# Editing a nanobody against arsenate reductase

The target was arsenate reductase from Betaproteobacteria.

Target sequence: MSTSATTVTLYGIPNCDTVKKARTWLDTNGIAYTFHDFKKAGLDAAQVNAWLKDVPWDVLVNRKGTTWRALSDVRKAAIIDNASATALMLESPSVIKRPVLQRHDGQPTQVGFSDVLYQQFFAIQS

Starting nanobody (numbered sequentially, not by an antibody scheme): QVQLQESGGGLVQAGGSLRLSCAASGSILSTRPTGWYRQAPGKEREFVAGIILLGGTNYADSVKGRFTISRDNAKNTVYLQMNSLKPEDTAVYYCAVSRYLSFETDYFRERYMSYWGQGTQVTVSS

Structure prediction before any mutation:
Amino acid sequence: MSTSATTVTLYGIPNCDTVKKARTWLDTNGIAYTFHDFKKAGLDAAQVNAWLKDVPWDVLVNRKGTTWRALSDVRKAAIIDNASATALMLESPSVIKRPVLQRHDGQPTQVGFSDVLYQQFFAIQS
Amino acid sequence: QVQLQESGGGLVQAGGSLRLSCAASGSILSTRPTGWYRQAPGKEREFVAGIILLGGTNYADSVKGRFTISRDNAKNTVYLQMNSLKPEDTAVYYCAVSRYLSFETDYFRERYMSYWGQGTQVTVSS
Repeated sequence: MSTSATTVTLYGIPNCDTVKKARTWLDTNGIAYTFHDFKKAGLDAAQVNAWLKDVPWDVLVNRKGTTWRALSDVRKAAIIDNASATALMLESPSVIKRPVLQRHDGQPTQVGFSDVLYQQFFAIQS
Repeated sequence: QVQLQESGGGLVQAGGSLRLSCAASGSILSTRPTGWYRQAPGKEREFVAGIILLGGTNYADSVKGRFTISRDNAKNTVYLQMNSLKPEDTAVYYCAVSRYLSFETDYFRERYMSYWGQGTQVTVSS
């Protein structure tokens, strides 16, 4: 059984329903985690680039959300790669699909929440 | 590590049927988003069908109504049922699996697939 010192980090905004559900699931299942409120604490390029190693930018950027839809057509057309998506996410963190979940143990970053997603992801051993 | 093994390929006459199987090591990996792709001689590899964690599916237009992707969680296996086969379905068929559990049905771009099988030949004679 793995005994690695895995640090679980959950990123999001505390008012978001999916973030609340994810936090409740982690608490109920006895999984310790650090919550990073990216509106209060901000984000840096290193954090976003770490997510992008695992998650395609067009999965991570919530193009169905109001923040994306409020962008001009010119600005939307300019988001074409990791670099342009990173710049957008740092400028407008509300565009990021929430929550973002990292295990820091070699397992890939996940975005969003469902009971099934978390049950399956945390069944994977480090 | 995930290892994928396709089976069920072979020679079949036009109008016939085949069922391809993709077996993965480790039971948790059978719930991962899984896609079938194919590559005909002299052509680019193309998406055929995909199934995501919650059971949603997507199909290439050329196979809709003829091919069905399904998953048997008890057997840790994903299937591609191919009916009404045509000579243009002749190709090497590959299964591929994503590291990202939160895939959407429109995310089956081949560069987002993390693990690939070695392929199984399907030949449809006229």

All structures and outcomes here were computed, and none was measured in an experiment.

## 1. I52V, Y100W and F103L

The first mutant combined I52V in CDR2 with Y100W and F103L in CDR3. Y100 had hydrogen-bonded to the backbone of target D54 and rested against D54, V55 and P56, while I52 and F103 had no lasting contacts. Predicted binding was stronger, and this mutant became the working design.

W100 lay against target P56 and V59, and L103 grazed S114, V116 and L117. Binder R111 gained a salt bridge to target D58, although T31 let go of target Q120 and R99 lost its backbone hydrogen bond to Q110. A broad indole plausibly suited the nonpolar proline and valine surface, but no edit was tested alone.

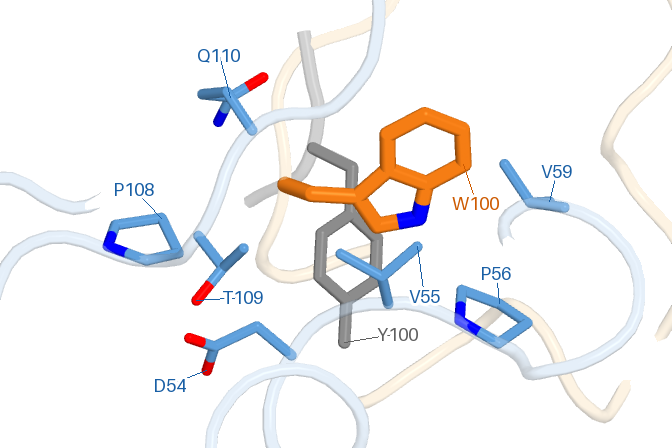
Y100W, with the old side chain in gray, the new one in orange and target residues, including D54, V55, P56 and V59, in blue. Each close-up shows one of several predicted models, with close polar atoms joined by dashes; the text goes by what most predictions agree on, which may be fewer bonds.

## 2. G55D and S98R

G55D in CDR2 and S98R in CDR3 replaced residues that had no consistent contact with the target. The pair came out far ahead in the prediction, and both edits were carried forward.

Neither new residue engaged the target directly. However, binder W100 gained contact with target V55 and a hydrogen bond to the D54 backbone, and binder Y107 gained one to target K97. One or both edits may have helped position CDR3.

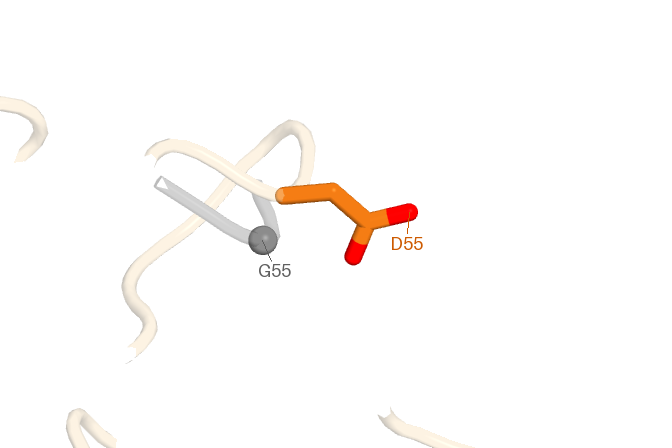
G55D, with no target residue near enough to draw.

## 3. E104W

E104W put a tryptophan in CDR3 where the glutamate had only brushed target K97. It was expected to reduce affinity and was dropped.

W104 settled against target K97 and V111, so the added contact did not explain the result. Possibly a negative charge near the lysine was worth more than the extra surface.

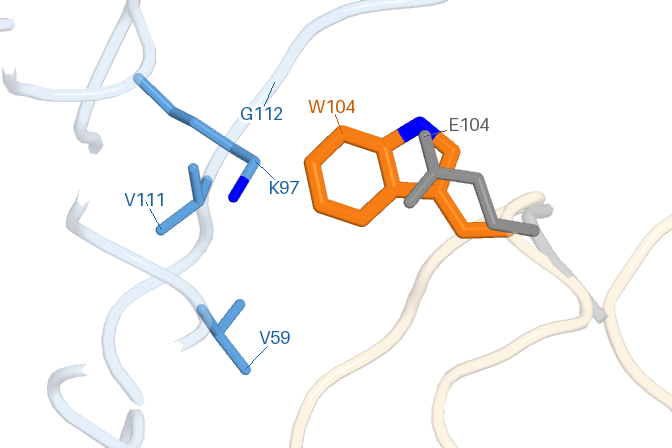
E104W beside target V59, K97, V111 and G112.

## 4. L101I

L101I changed a CDR3 leucine that nestled among target Q110, L117, Q120 and F121, its backbone hydrogen-bonded to Q110. Predicted binding was weaker, so the leucine stayed.

I101 kept the backbone bond and still touched L117 and F121, but no longer leaned on Q110 or Q120. Binder W100 lost its bond to target D54, while binder R32 picked up target P108. Isoleucine branches closer to the backbone than leucine, which suggested that shape mattered here as well as hydrophobicity.

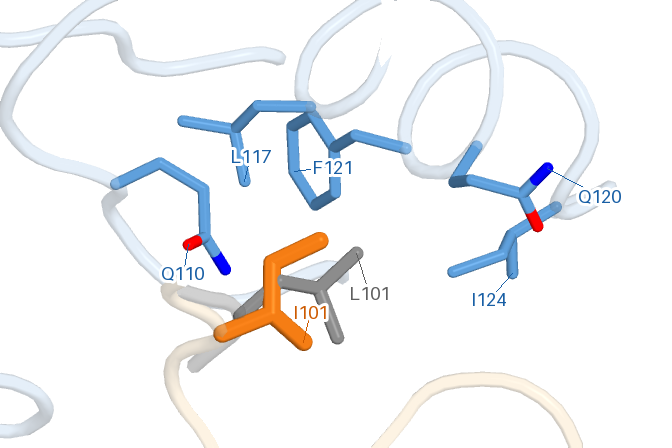
L101I among target Q110, L117, Q120, F121 and I124.

## 5. L103I

L103I made the same swap at a CDR3 leucine resting on target V116. Predicted binding was essentially unchanged, and the working design kept L103.

I103 only skimmed V116, and binder L101 eased away from target Q110. This position seemed less particular about branching than position 101.

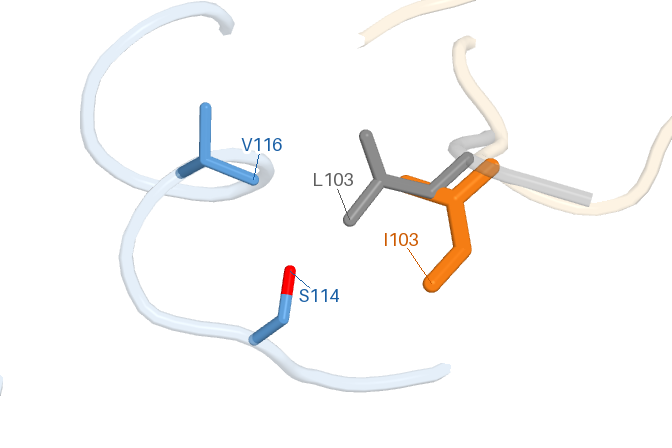
L103I near target S114 and V116.

## 6. W100R and Y107Q

W100R and Y107Q replaced two CDR3 aromatics. W100 had covered target V55, P56 and V59 and bonded to the D54 backbone, while Y107 had touched V59 and hydrogen-bonded to K97. The mutant fell far behind in the prediction and was discarded.

The nanobody could not be placed reliably on the target, leaving no new contacts to interpret. Flexible polar side chains were probably poor cover for this nonpolar patch, though the two effects could not be separated.

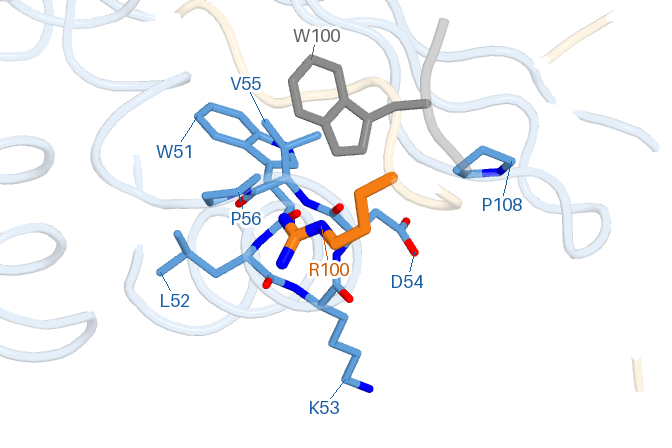
W100R, overlaid on the earlier design's pose, near target residues including D54, V55, P56 and P108.

## 7. T31N, L101R and L103I

Here T31N in CDR1 accompanied L101R and L103I. On the target, T31 had touched Q120, L101 had occupied the site around L117 and F121, and L103 had met V116. The combination was expected to reduce affinity sharply and was not kept.

No dependable binding arrangement emerged. Since L103I alone had been neutral, a charge in the largely hydrophobic site of L101 was the likeliest cause, with T31N not ruled out.

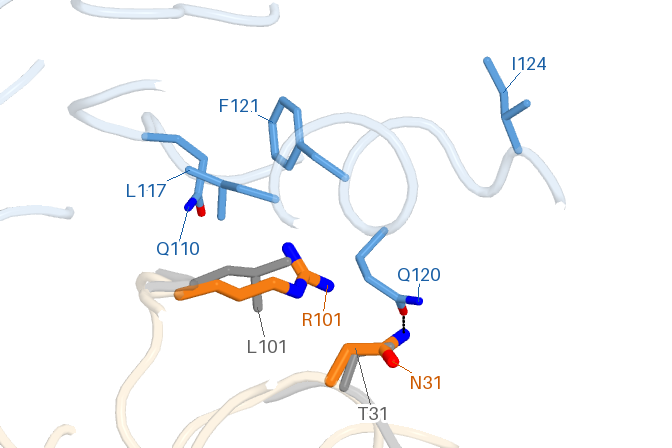
L101R and T31N with target Q110, L117, Q120, F121 and I124.

## 8. L53N and L101S

L53N in CDR2 and L101S in CDR3 altered two leucines that shared target L117 and Q120, with L101 also reaching Q110 and F121. Predicted binding was much weaker, and both leucines were retained.

N53 still touched L117 and hydrogen-bonded to Q120, but S101 kept only F121 and its backbone bond to Q110. Binder L103 gained target L117, whereas binder R32, R99 and W100 all lost hydrogen bonds. Serine probably left the site underfilled, although L53N may have contributed.

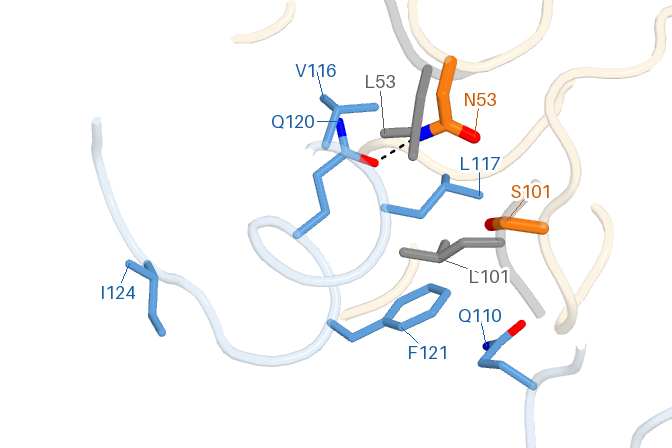
L101S and L53N with target residues including Q110, L117, Q120 and F121.

## 9. L54F, L101V and E104W

This mutant joined L54F in CDR2 with L101V and E104W. Binder L54 had leaned on target V116, L101 had filled its site by F121, and E104 had grazed K97. In the prediction it came out far behind the working design, which stayed as it was.

The modelled complex was too uncertain to read. E104W had already been unfavorable alone, and valine, branched like isoleucine but shorter, may have compounded that. The effect of L54F remained unknown.

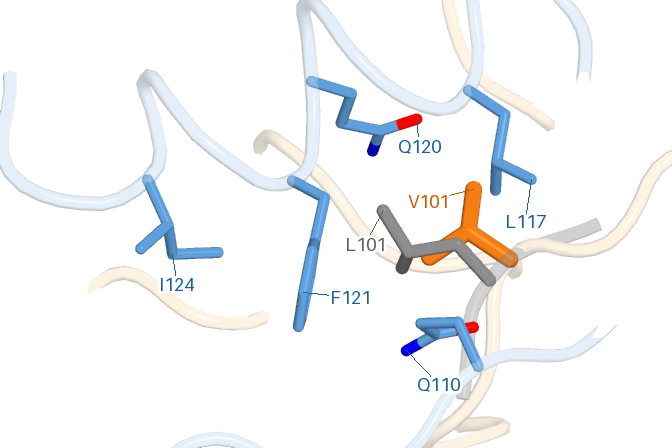
L101V among target Q110, L117, Q120, F121 and I124.

## 10. R99T

R99T replaced a CDR3 arginine that formed a salt bridge with target D54, hydrogen-bonded to the G106 backbone and lay along P108. This single edit made predicted binding much weaker and was rejected.

T99 retained only P108. Binder W100 and Y107 also lost their hydrogen bonds, and L101 lost target Q120. Arginine's reach and charge apparently tied two parts of the target to CDR3 and steadied the rest of the loop.

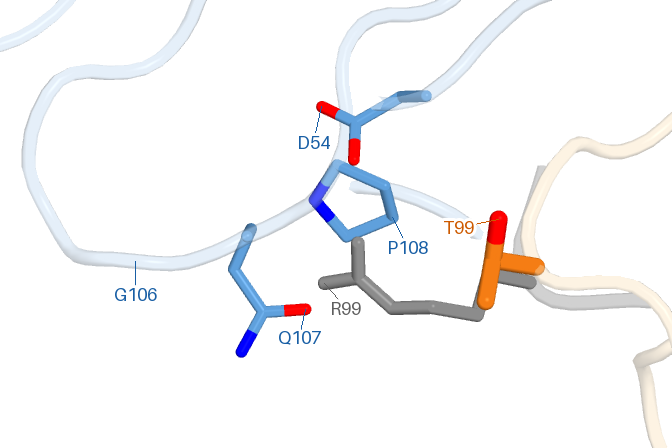
R99T beside target D54, G106, Q107 and P108.

## 11. G56R

G56R added a long, charged side chain at a CDR2 glycine with no persistent target contact. The edit was expected to enhance affinity and joined the working design.

R56 found no steady partner either, so the contacts did not explain the gain. A less flexible CDR2 or a longer-range charge effect was possible.

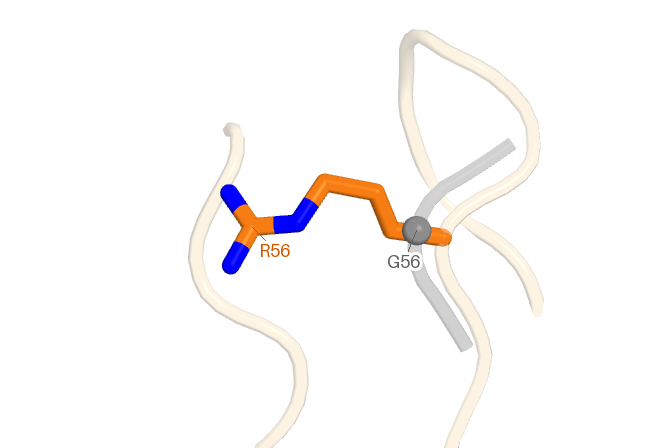
G56R, with no target residue within drawing distance.

## 12. T31N and R99V

T31N was paired with R99V. T31 had lightly touched target Q120 and I124, while R99 had engaged D54, G106 and P108. The prediction put this mutant far behind, and neither edit was kept.

N31 hydrogen-bonded to Q120, and V99 touched D54 and P108 but made neither of the arginine's polar links. Binder W100 and Y107 again lost hydrogen bonds. The resemblance to R99T pointed to the missing arginine as the main cause.

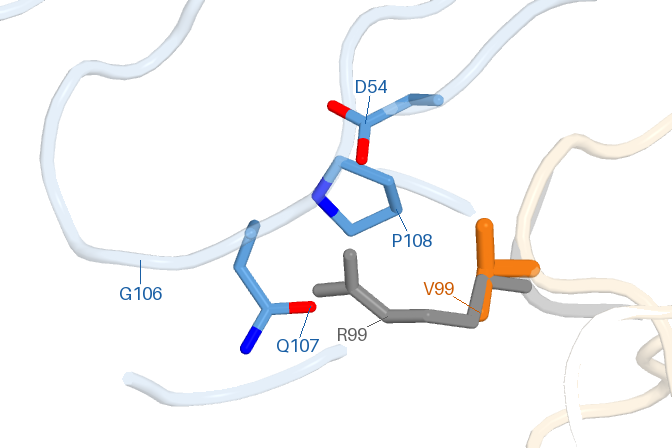
R99V beside target D54, G106, Q107 and P108.

## 13. L103Y

L103Y placed an aromatic ring where the leucine had rested on target V116. Predicted binding weakened, so L103 remained.

Y103 had no stable target contact, just like the original phenylalanine. Together with the neutral isoleucine swap, this suggested that a medium-sized aliphatic side chain fitted beside V116 better than a ring.

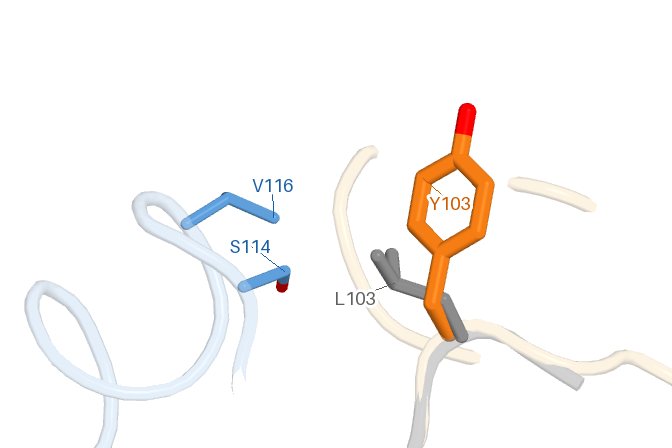
L103Y near target S114 and V116.

## 14. R32L, S102D and Y112F

R32L in CDR1 came with S102D and Y112F in CDR3. R32 had hydrogen-bonded to target Q107, S102 had brushed L117, and Y112 had lain against P56 and D58, hydrogen-bonding to the latter. Together the edits were expected to reduce affinity greatly, and all were dropped.

L32 and D102 made no lasting contacts, and F112, lacking the hydroxyl, kept only P56. Binder L53 and L54 lost target L117 and V116 respectively, and R99 lost its bond to G106. The missing hydrogen bonds or the new charge near L117 could each have mattered.

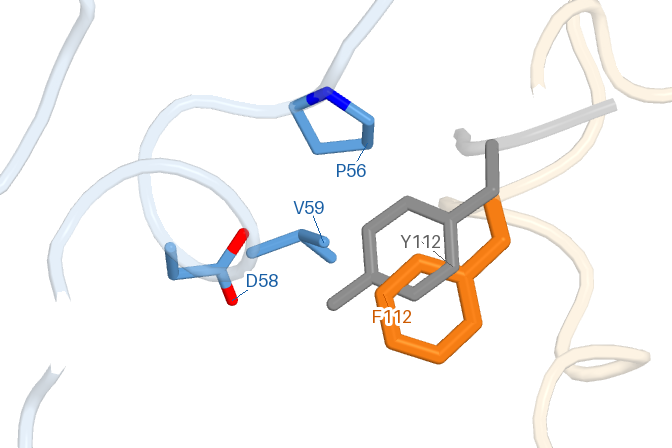
Y112F beside target P56, D58 and V59.

## 15. L101Y and Y112F

L101Y was combined with Y112F. In the working design, L101 touched target Q110, Q120 and F121, and Y112 engaged P56 and D58. Predicted binding was far weaker, and the mutant was set aside.

Y101 kept the leucine's contacts, while F112 again lost D58. Binder T31 gained a hydrogen bond to target Q120, but R99 and W100 lost theirs to the target backbone. The bulkier tyrosine may have displaced CDR3, though the missing hydroxyl at position 112 could equally have been responsible.

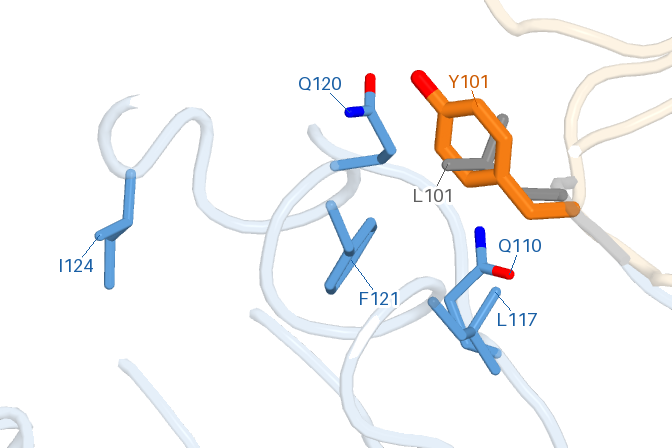
L101Y among target Q110, L117, Q120, F121 and I124.

## The resulting design and what the predictions favored

The best design was mutant 11, carrying I52V, G55D, G56R, S98R, Y100W and F103L. Its interface was modelled with confidence, and its predicted binding was far stronger than that of the starting nanobody.

Its sequence: QVQLQESGGGLVQAGGSLRLSCAASGSILSTRPTGWYRQAPGKEREFVAGIVLLDRTNYADSVKGRFTISRDNAKNTVYLQMNSLKPEDTAVYYCAVRRWLSLETDYFRERYMSYWGQGTQVTVSS

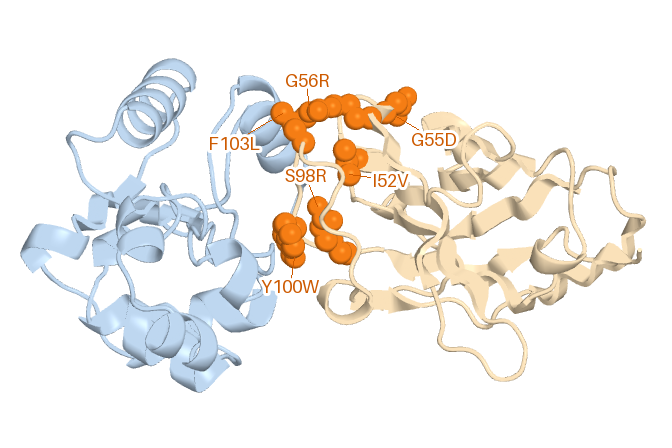
The whole final complex, with the target in pale blue, the binder in pale orange and side chains that differ from the start as orange spheres.

The predictions favored an interface carried by CDR3. Binder position 99 called for arginine, long and charged enough to reach target D54 and G106. Position 101 did best with leucine against target Q110, Q120 and F121, where even isoleucine fell short. Position 103 took leucine or isoleucine beside target V116.

On evidence from combined edits only, the predictions also favored binder aromatics W100, Y107 and Y112 over target V55, P56 and V59, with the tyrosines hydrogen-bonding to K97 and D58, and binder L53 and L54 against the target helix bearing V116 and Q120. Binder R56 and the D55 and R98 pair helped without steady contacts of their own.

The edits to avoid were short, uncharged residues at binder position 99, a different shape or polarity at 101, tyrosine at 103, tryptophan at 104, and joint polar replacement of the rings at 100 and 107.